How does a binder grip a surface where greasy side chains lie among charges of both signs? It has to cover the nonpolar patches without stranding a charge away from water or pushing like charges together. That is the problem posed by this site on a bacterial MoaD family protein, and the binder is a nanobody. All structures and outcomes here are computed rather than measured, so each statement about binding is a prediction from a modelled interface.

The target sequence: MSIKVRIPHTLRRLTGEQEVIELNAATVADAVDAMHARYNGIRERIMDKTGHIRGSVLVFVNEEDIRFLQNESTPLKDGDEISIVPAYAGG

The starting nanobody: QVQLQESGGGLVQPGGSLRLSCTASESISSFVLMGWYRQISGKERELVARISIRKGLADYSDSVKGRFTITRDNTKNTVYLQMNSLKRGDTAVYYCNAVRLIGKEYYHIWGQGTQVTVSS

The predicted pose of the binder on its target:
């Protein structure tokens, strides 16, 4: 599935200042794996050690919080957009 | 500048109840999410409950499921957290949070926090 990920300002130095990146992924978890393979250190900013999205991070798929979907297992389709939103902007 | 004002905190015995309120300075229908986080002394702020403003769907942390209920009242621009069967481990500062989408960017808005103390 070809999808877009919108990167928050606080993480853009990890993605070479890219605001939006394109990936192939079937789920949110797969998208995080694909980002990690491309951008060193990005998984740790999004996920905890148990493989769950950090409590300090919101993740939206097409403007819907994945906690109201299937969380990390939320399926993706072509043209979906993931947004990663830290709870603390400057922290 | 949007502001969030919490109220309803206080001292309560184990097993007791409290209801927290969070009133926004503008219509909450403009928010994507509202919710409650808490900070237990010595720990990082953690999610307690959130509600999708458009859909009215609620989500809870495992530690509070079945004991806490989040609701909204759009006519009063207020979100409530009903906290029942309180335990000493629920002692924390509780912060109201809202999320707004402007264009393609999501913004957090935080309240100042209200103390909840559960002690005998």
């Amino acid at each position: 599935m070809s999808i877009k990920v919108r990167i928050p300002h606080t993480l853009r130095r990890l993605t070479g200042e890219q605001e939006v990146i394109e990936l192939n992924a079937a789920t949110v978890a797969d998208a995080v794996d694909a980002m990690h393979a491309r951008y060193n250190g990005i998984r740790e900013r999004i996920m905890d050690k148990t493989g769950h999205i950090r409590g300090s991070v919101l993740v939206f798929v097409n403007e819907e919080d994945i906690r109201f979907l299937q969380n990390e297992s939320t399926p993706l389709k072509d043209g979906d957009e993931i947004s990663i939103v830290p709870a603390y902007a400057g922290g | 500048q949007v502001q969030l004002q919490e109220s309803g905190g206080g001292l309560v015995q184990p097993g007791g109840s409290l209801r927290l309120s969070c009133t926004a300075s503008e219509s909450i229908s403009s928010f994507v999410l509202m919710g409650w986080y808490r900070q237990i002394s010595g720990k990082e702020r953690e999610l307690v409950a959130r509600i999708s403003i458009r859909k009215g769907l609620a989500d809870y942390s495992d530690s509070v499921k079945g004991r806490f209920t989040i609701t909204r009242d759009n006519t009063k621009n207020t979100v409530y957290l009903q906290m029942n069967s309180l335990k000493r481990g629920d002692t924390a500062v509780y912060y109201c949070n809202a999320v707004r989408l402007i264009g393609k960017e999501y913004y957090h808005i935080w309240g100042q926090g209200t103390q909840v103390t559960v002690s005998s």

Residues are numbered sequentially along each chain, not by an antibody scheme. The target's strands present L58, F60 and V85, and a helix presents F68 next to R67. The acidic E63, E64 and D65 lie in one loop, and A87 and Y88 in another. Each variant is made from the best design so far, the baseline, and compared with it.

The binder's R50, in CDR2, forms a salt bridge with the target's D65 and rests against F68 and the like-charged R67. What does R50L do?

Result: Predicted binding is improved, and R50L enters the baseline. Leucine keeps the contact with F68 and gives up the bridge. Elsewhere, the binder's K104 pairs with the target's E81, while its D59 and E105 lose their bridges to R67 and R12. Relief of the repulsion with R67 probably outweighs the lost pairings.

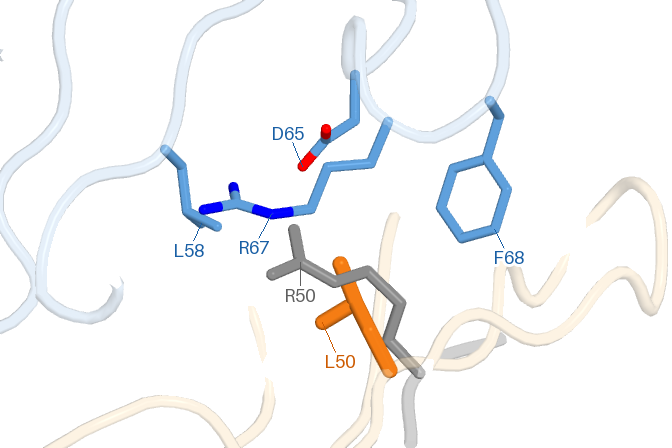
R50L near the target's D65, R67 and F68, with the old side chain gray, the new one orange and target residues blue. In every panel, a dashed line is a polar contact in that particular model; only those that persist from model to model count as bonds in the text.

In CDR1, the binder's V32 grazes the target's F60. In CDR3, H108 lies against the target's L58 and A87 and hydrogen bonds to the backbone of P86. How does V32W/H108Y fare?

Result: The predicted loss is large, and the baseline stands. W32 reaches the target's E63 and bonds to its backbone. Y108 spreads over the target's L58, V85, P86 and A87, bonding to the backbone of V85 instead of P86. Either larger ring could be a poor fit, and the pair cannot tell us which.

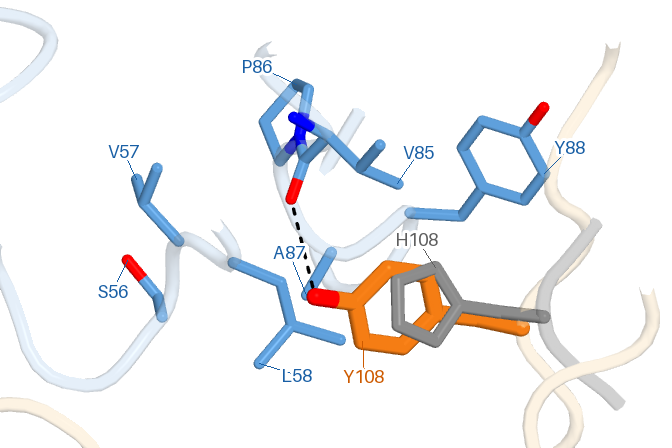
H108Y beside the target's L58, V85, P86 and A87.

The binder's V99, in CDR3, makes only light contact with the target's L58 and F60. What follows from V99E?

Result: Predicted binding is sharply reduced, and the mutation is dropped. The model cannot place this variant on the target with confidence, so there are no new contacts to read. A plausible cause is the cost of taking a carboxylate out of water next to hydrophobic side chains.

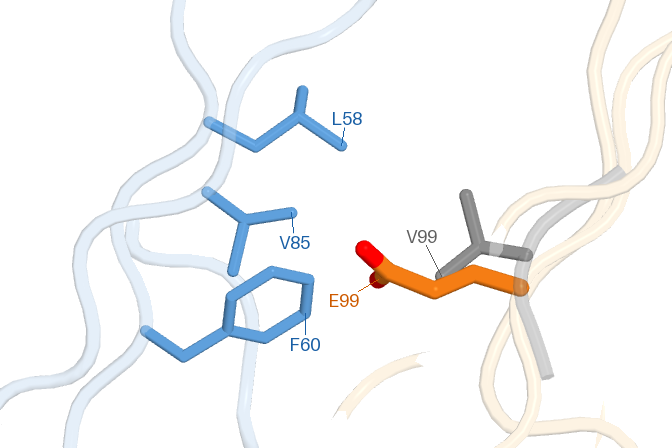
V99E with the target's L58, F60 and V85.

The binder's S52, in CDR2, sits against the target's F68. What happens with leucine there, in S52L?

Result: This is a much poorer predicted binder, so serine stays. L52 still touches F68. Elsewhere, the binder's L33 loses the target's D65, and E105 regains its bridge to R12. These changes do little to explain so large a loss, though leucine's branched shape or lack of a hydroxyl may matter.

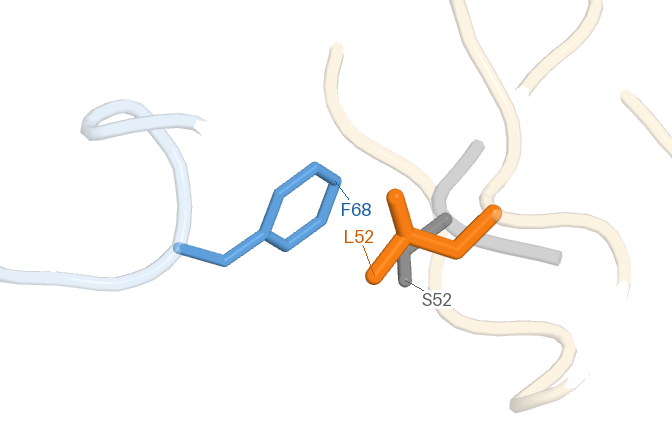
S52L next to the target's F68.

In CDR3, the binder's K104 lies along the target's like-charged R6 and pairs with E81, while Y106 covers the target's F60, S83 and V85. What is the effect of K104V/Y106H?

Result: The predicted effect is strongly negative, and neither mutation is kept. V104 still touches R6 but cannot pair with E81. H106 holds F60 and V85 but no longer reaches S83. The missing salt bridge, the smaller ring or both could be responsible.

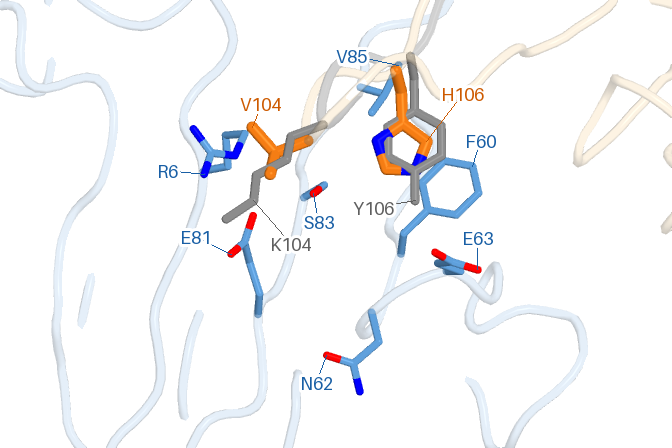
K104V/Y106H with the target's R6, F60, E81, S83 and V85.

Return to the binder's H108, with its contacts to the target's L58 and A87 and its hydrogen bond to the P86 backbone. What does H108F do on its own?

Result: It is expected to reduce affinity greatly, and histidine remains. F108 touches the target's L58, V85, P86 and A87, and the binder's D59 and W110 pick up R67 and Y88. But phenylalanine has no side-chain donor for the P86 carbonyl, and the wider contact apparently cannot replace that bond.

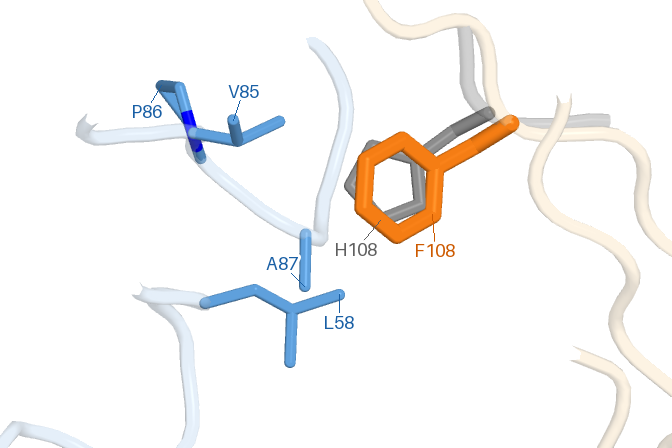
H108F among the target's L58, V85, P86 and A87.

The ring of the binder's Y106 lies across the target's F60, S83 and V85. How does the complex respond to Y106E?

Result: Predicted binding is reduced, and the baseline holds. E106 finds no lasting partner, and the nanobody shifts on the target. Its V32 settles against F60 and E63 and its S52 bonds to E64, while its L33, E44 and L47 lose the target's D65, R54 and R67, respectively. The tyrosine probably helps fix the pose by covering a patch that offers little to an acid.

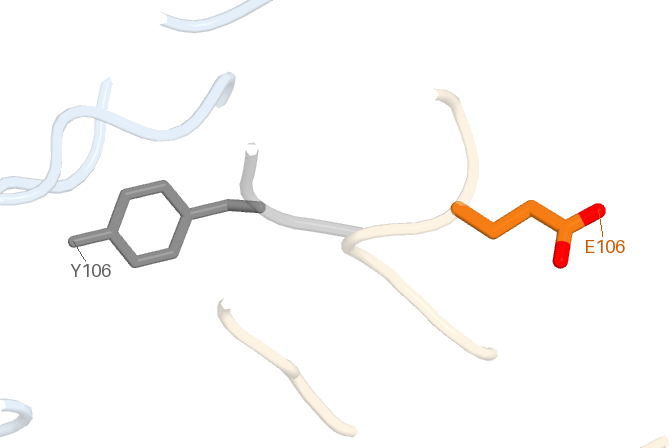
Y106E with the old binder laid onto the new pose, where no target residue is close enough to be drawn.

The binder's H108 both touches the target's L58 and A87 and bonds to the P86 backbone. What about an amide in its place, H108N?

Result: Predicted binding is essentially unchanged, so the baseline keeps histidine. N108 loses the target's L58 but retains A87 and the bond to P86. Among other shifts, the binder's R54 pairs with E63, and its E44 lets go of the target's R54. Set beside phenylalanine, this suggests that the hydrogen bond matters more than the ring.

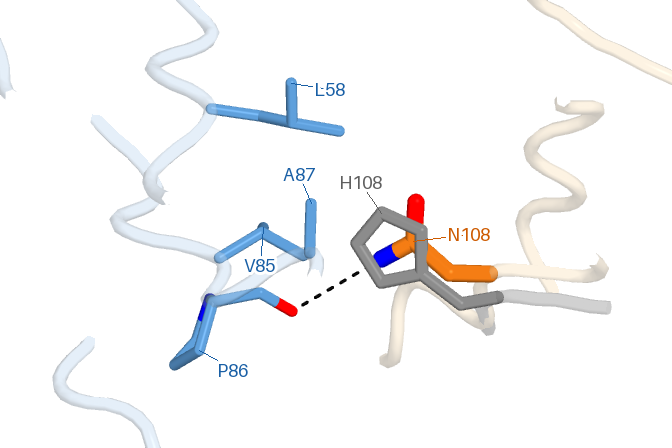
H108N with the target's L58, V85, P86 and A87.

Tryptophan, like histidine, carries a ring NH. With the binder's H108 still bonded to the target's P86 and touching L58 and A87, where does H108W lead?

Result: It leads to a large predicted loss and is set aside. W108 touches the target's L58 and A87 but makes no bond to P86, and the binder's W110 stops resting on A87. A donor seems useful only if it is correctly placed, and the bulky indole probably cannot manage that.

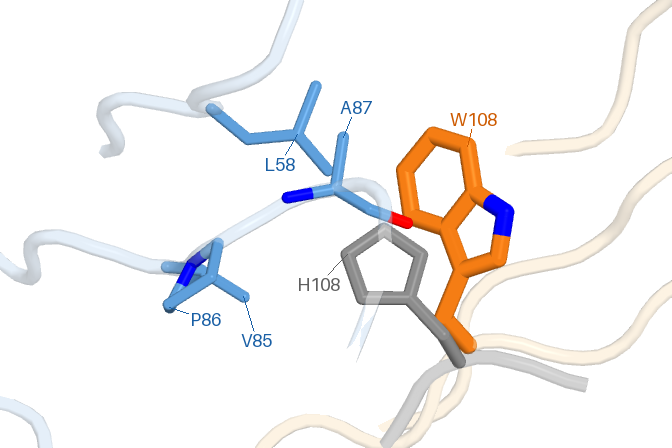
H108W against the target's L58, V85, P86 and A87.

The binder's D59, in CDR2, began paired with the target's R67, but in the baseline it touches only F68. What comes of D59S?

Result: The variant is a better predicted binder, and D59S joins R50L in the baseline. S59 touches F68 just as aspartate did, so the contacts alone do not account for the difference. An unpaired carboxylate beside an aromatic ring may be costly to shield from water, and a small neutral side chain would avoid that cost.

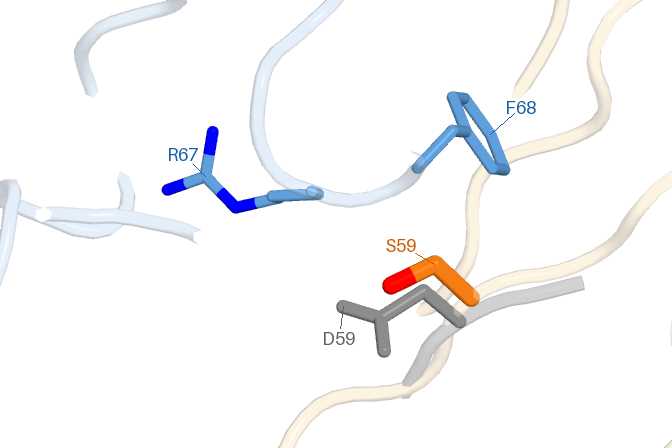
D59S near the target's R67 and F68.

The binder's L33, in CDR1, touches the target's F60, D65 and F68, and its K104 now has only the target's R6 as a partner. What does L33S/K104G bring?

Result: Predicted binding is greatly reduced, and both mutations are discarded. S33 makes no steady contact and G104 only brushes R6, although the binder's V32 moves onto F60. Losing a leucine that spans both target phenylalanines is a likely cause, but glycine could also loosen CDR3, and the effects are not separated.

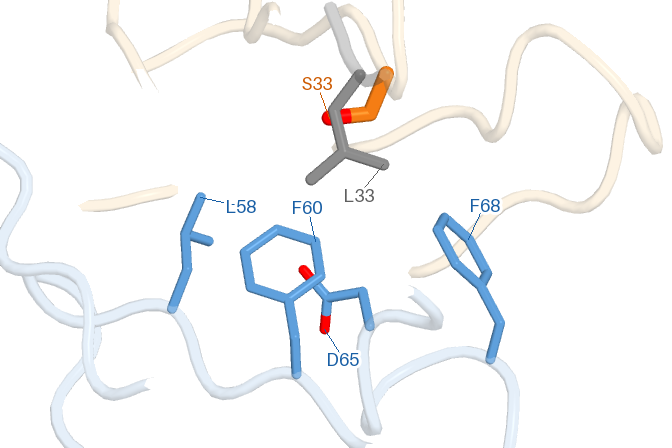
L33S with the target's L58, F60, D65 and F68.

The binder's L50 and S52 both lean on the target's F68. How does L50F/S52P behave?

Result: The predicted effect is heavily negative, and the baseline is retained. No reliable pose emerges. Phenylalanine might crowd F68, or proline might distort the CDR2 backbone, but neither can be singled out.

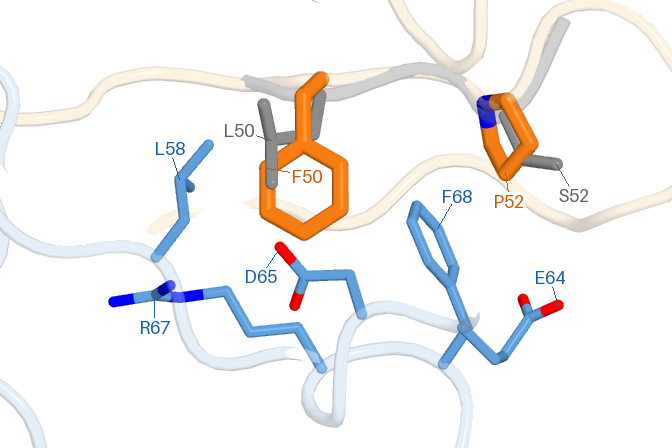
L50F/S52P laid onto the earlier design's pose, with the target's D65, R67 and F68.

The binder's L57, in CDR2, contacts the target's F68, and its L101, in CDR3, contacts E63. What should we expect from L57M/L101W?

Result: This is a poorer predicted binder and is not carried forward. M57 stays on F68, W101 has no consistent contact, and the binder's K104 is no longer near the charge of the target's R6. The lost E63 contact may be the cost, though the more flexible methionine could contribute too.

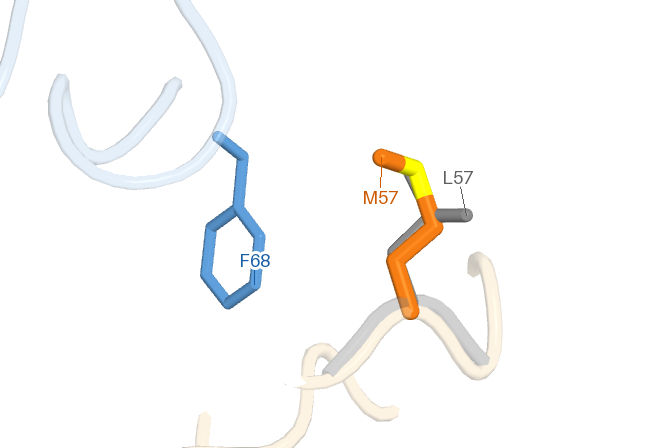
L57M beside the target's F68.

The binder's L50 touches the target's F68, while the binder's own R54, also in CDR2, has no steady partner in the baseline. What does L50H/R54S do?

Result: There is a predicted gain, and the baseline takes up both mutations alongside D59S. H50 keeps F68 and hydrogen bonds to the target's D65, while S54 remains without a partner. The binder's L33 gains the target's L58, and contact with the target's G55 passes from L47 to E46. Histidine may satisfy D65 without setting a full positive charge beside R67, but R54S arrives with it, so neither can take the credit alone.

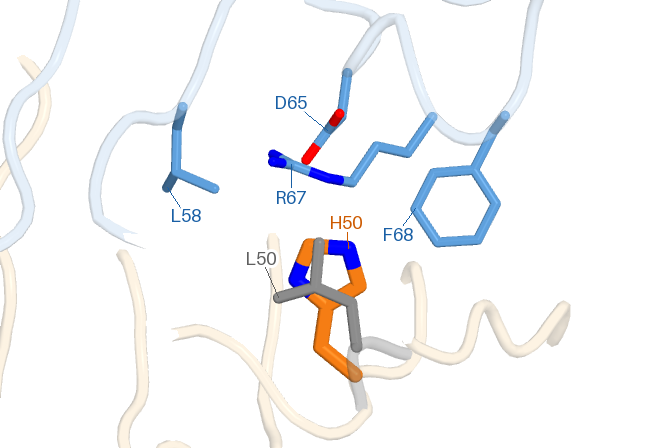
L50H with the target's L58, D65, R67 and F68.

The binder's Y106 still covers the target's F60, S83 and V85. What happens with an aliphatic side chain, in Y106I?

Result: The mutation is expected to reduce affinity substantially, so tyrosine is kept. I106 touches F60 and V85 but misses S83. Despite some new contacts elsewhere, the binder's L33 loses the target's L58 and F60, and H50 loses its bond to D65. Histidine, glutamate and isoleucine all fail to reach S83, which suggests that tyrosine's length and flat face matter beyond simple hydrophobicity.

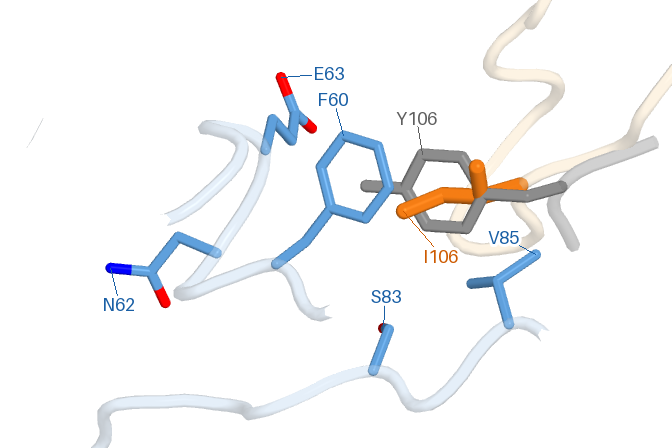
Y106I with the target's F60, S83 and V85.

The binder's S52 and L57 each meet the target's F68. What is the outcome of S52Y/L57M?

Result: Predicted binding is reduced, and the baseline stays as it is. Both new residues touch F68, and Y52 bonds to the backbone of the target's E63. The binder's H50, however, switches its hydrogen bond from D65 to R67, and L33 loses the target's L58 and D65. That rearrangement may outweigh the new bond, though it cannot be assigned to one mutation.

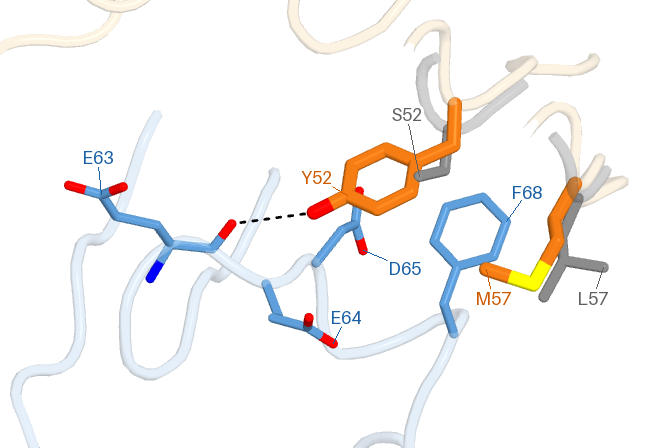
S52Y/L57M near the target's E63, E64, D65 and F68.

Take the binder's L57 alone, resting on the target's F68. What does L57F do?

Result: The predicted effect is negative, and leucine remains. F57 touches F68, but the binder's H50 loses both F68 and its bond to D65 and instead contacts the target's L58. The binder's K104 pairs with E81 again. The larger ring seems to disturb its neighbours around F68.

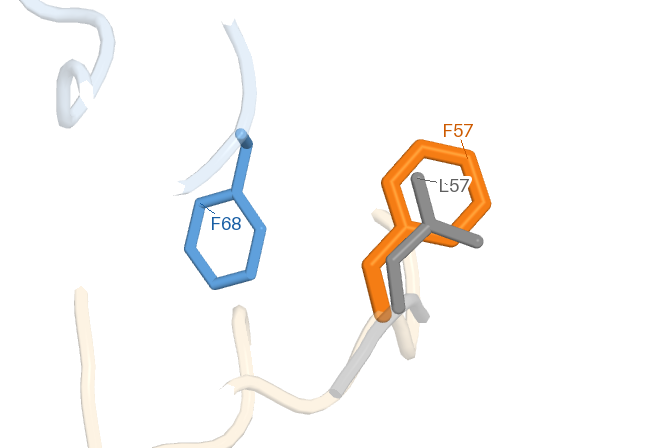
L57F against the target's F68.

The binder's A58, in CDR2, only skims the target's F68. What follows from A58L?

Result: Predicted binding is about the same, and the mutation is not adopted. Leucine makes no closer contact with F68, and the binder's L33 loses the target's D65. The side chain probably points away from the interface.

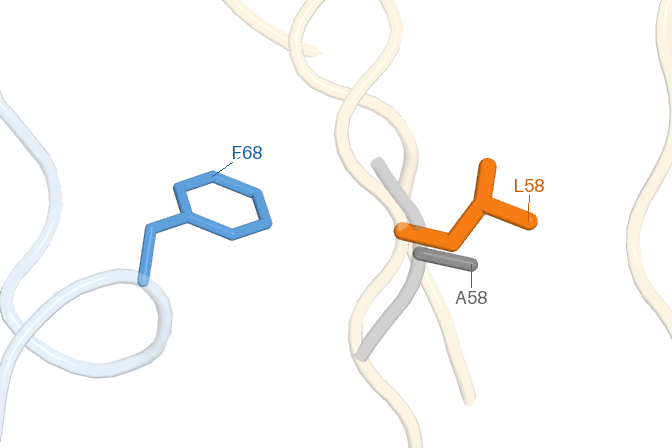
A58L near the target's F68.

What about a small polar residue at the same spot, A58S, where the binder's alanine just grazes the target's F68?

Result: Predicted binding is effectively unchanged, and alanine stays. Serine has the same faint contact with F68. With added bulk and added polarity both tolerated, this position appears to contribute little.

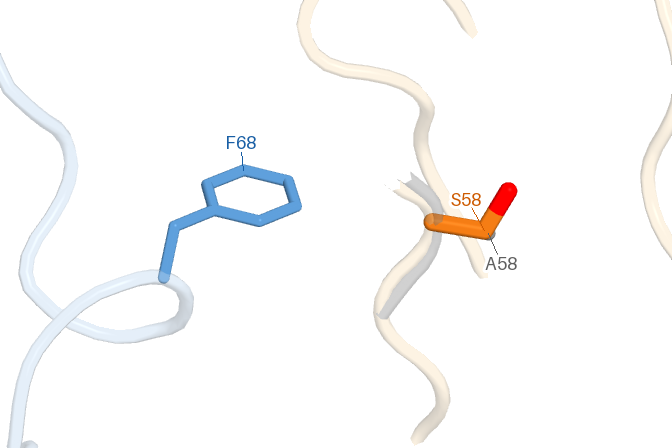
A58S near the target's F68.

The best design overall is the baseline carrying R50H/R54S/D59S, with histidine reached by way of leucine. It is a far better predicted binder than the starting nanobody, and its interface is modelled with confidence.

The final sequence: QVQLQESGGGLVQPGGSLRLSCTASESISSFVLMGWYRQISGKERELVAHISISKGLASYSDSVKGRFTITRDNTKNTVYLQMNSLKRGDTAVYYCNAVRLIGKEYYHIWGQGTQVTVSS

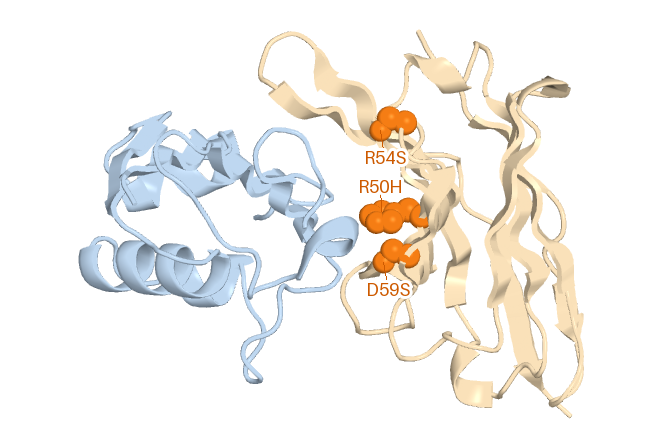
The whole final complex, with the target pale blue, the binder pale orange and the side chains that differ from the start as orange spheres.

What, then, does this target want from a binder? Around its F68, the predictions favor a close-fitting set of mostly uncharged binder residues: L33, H50, S52, L57 and S59. Position 50 does better with leucine than with arginine, and best with a histidine bonded to the target's D65, in the company of serine at 54. Over the target's F60, S83 and V85, the predictions favor tyrosine at 106. At the P86 backbone they favor a compact donor at 108, either histidine or asparagine. The modelled interface also draws on the binder's K55, paired with E64, and on its framework, where E44 pairs with the target's R54, and L47 and W110 bond to the backbone of G55 and A87.

The predictions weigh against acids at binder positions 59, 99 and 106, larger aromatic rings at 108, leucine at 52 and phenylalanine at 57, while position 58 accepts both replacements tried. Across this site, they favor side chains that fit and satisfy nearby polar groups over those that merely add bulk or charge.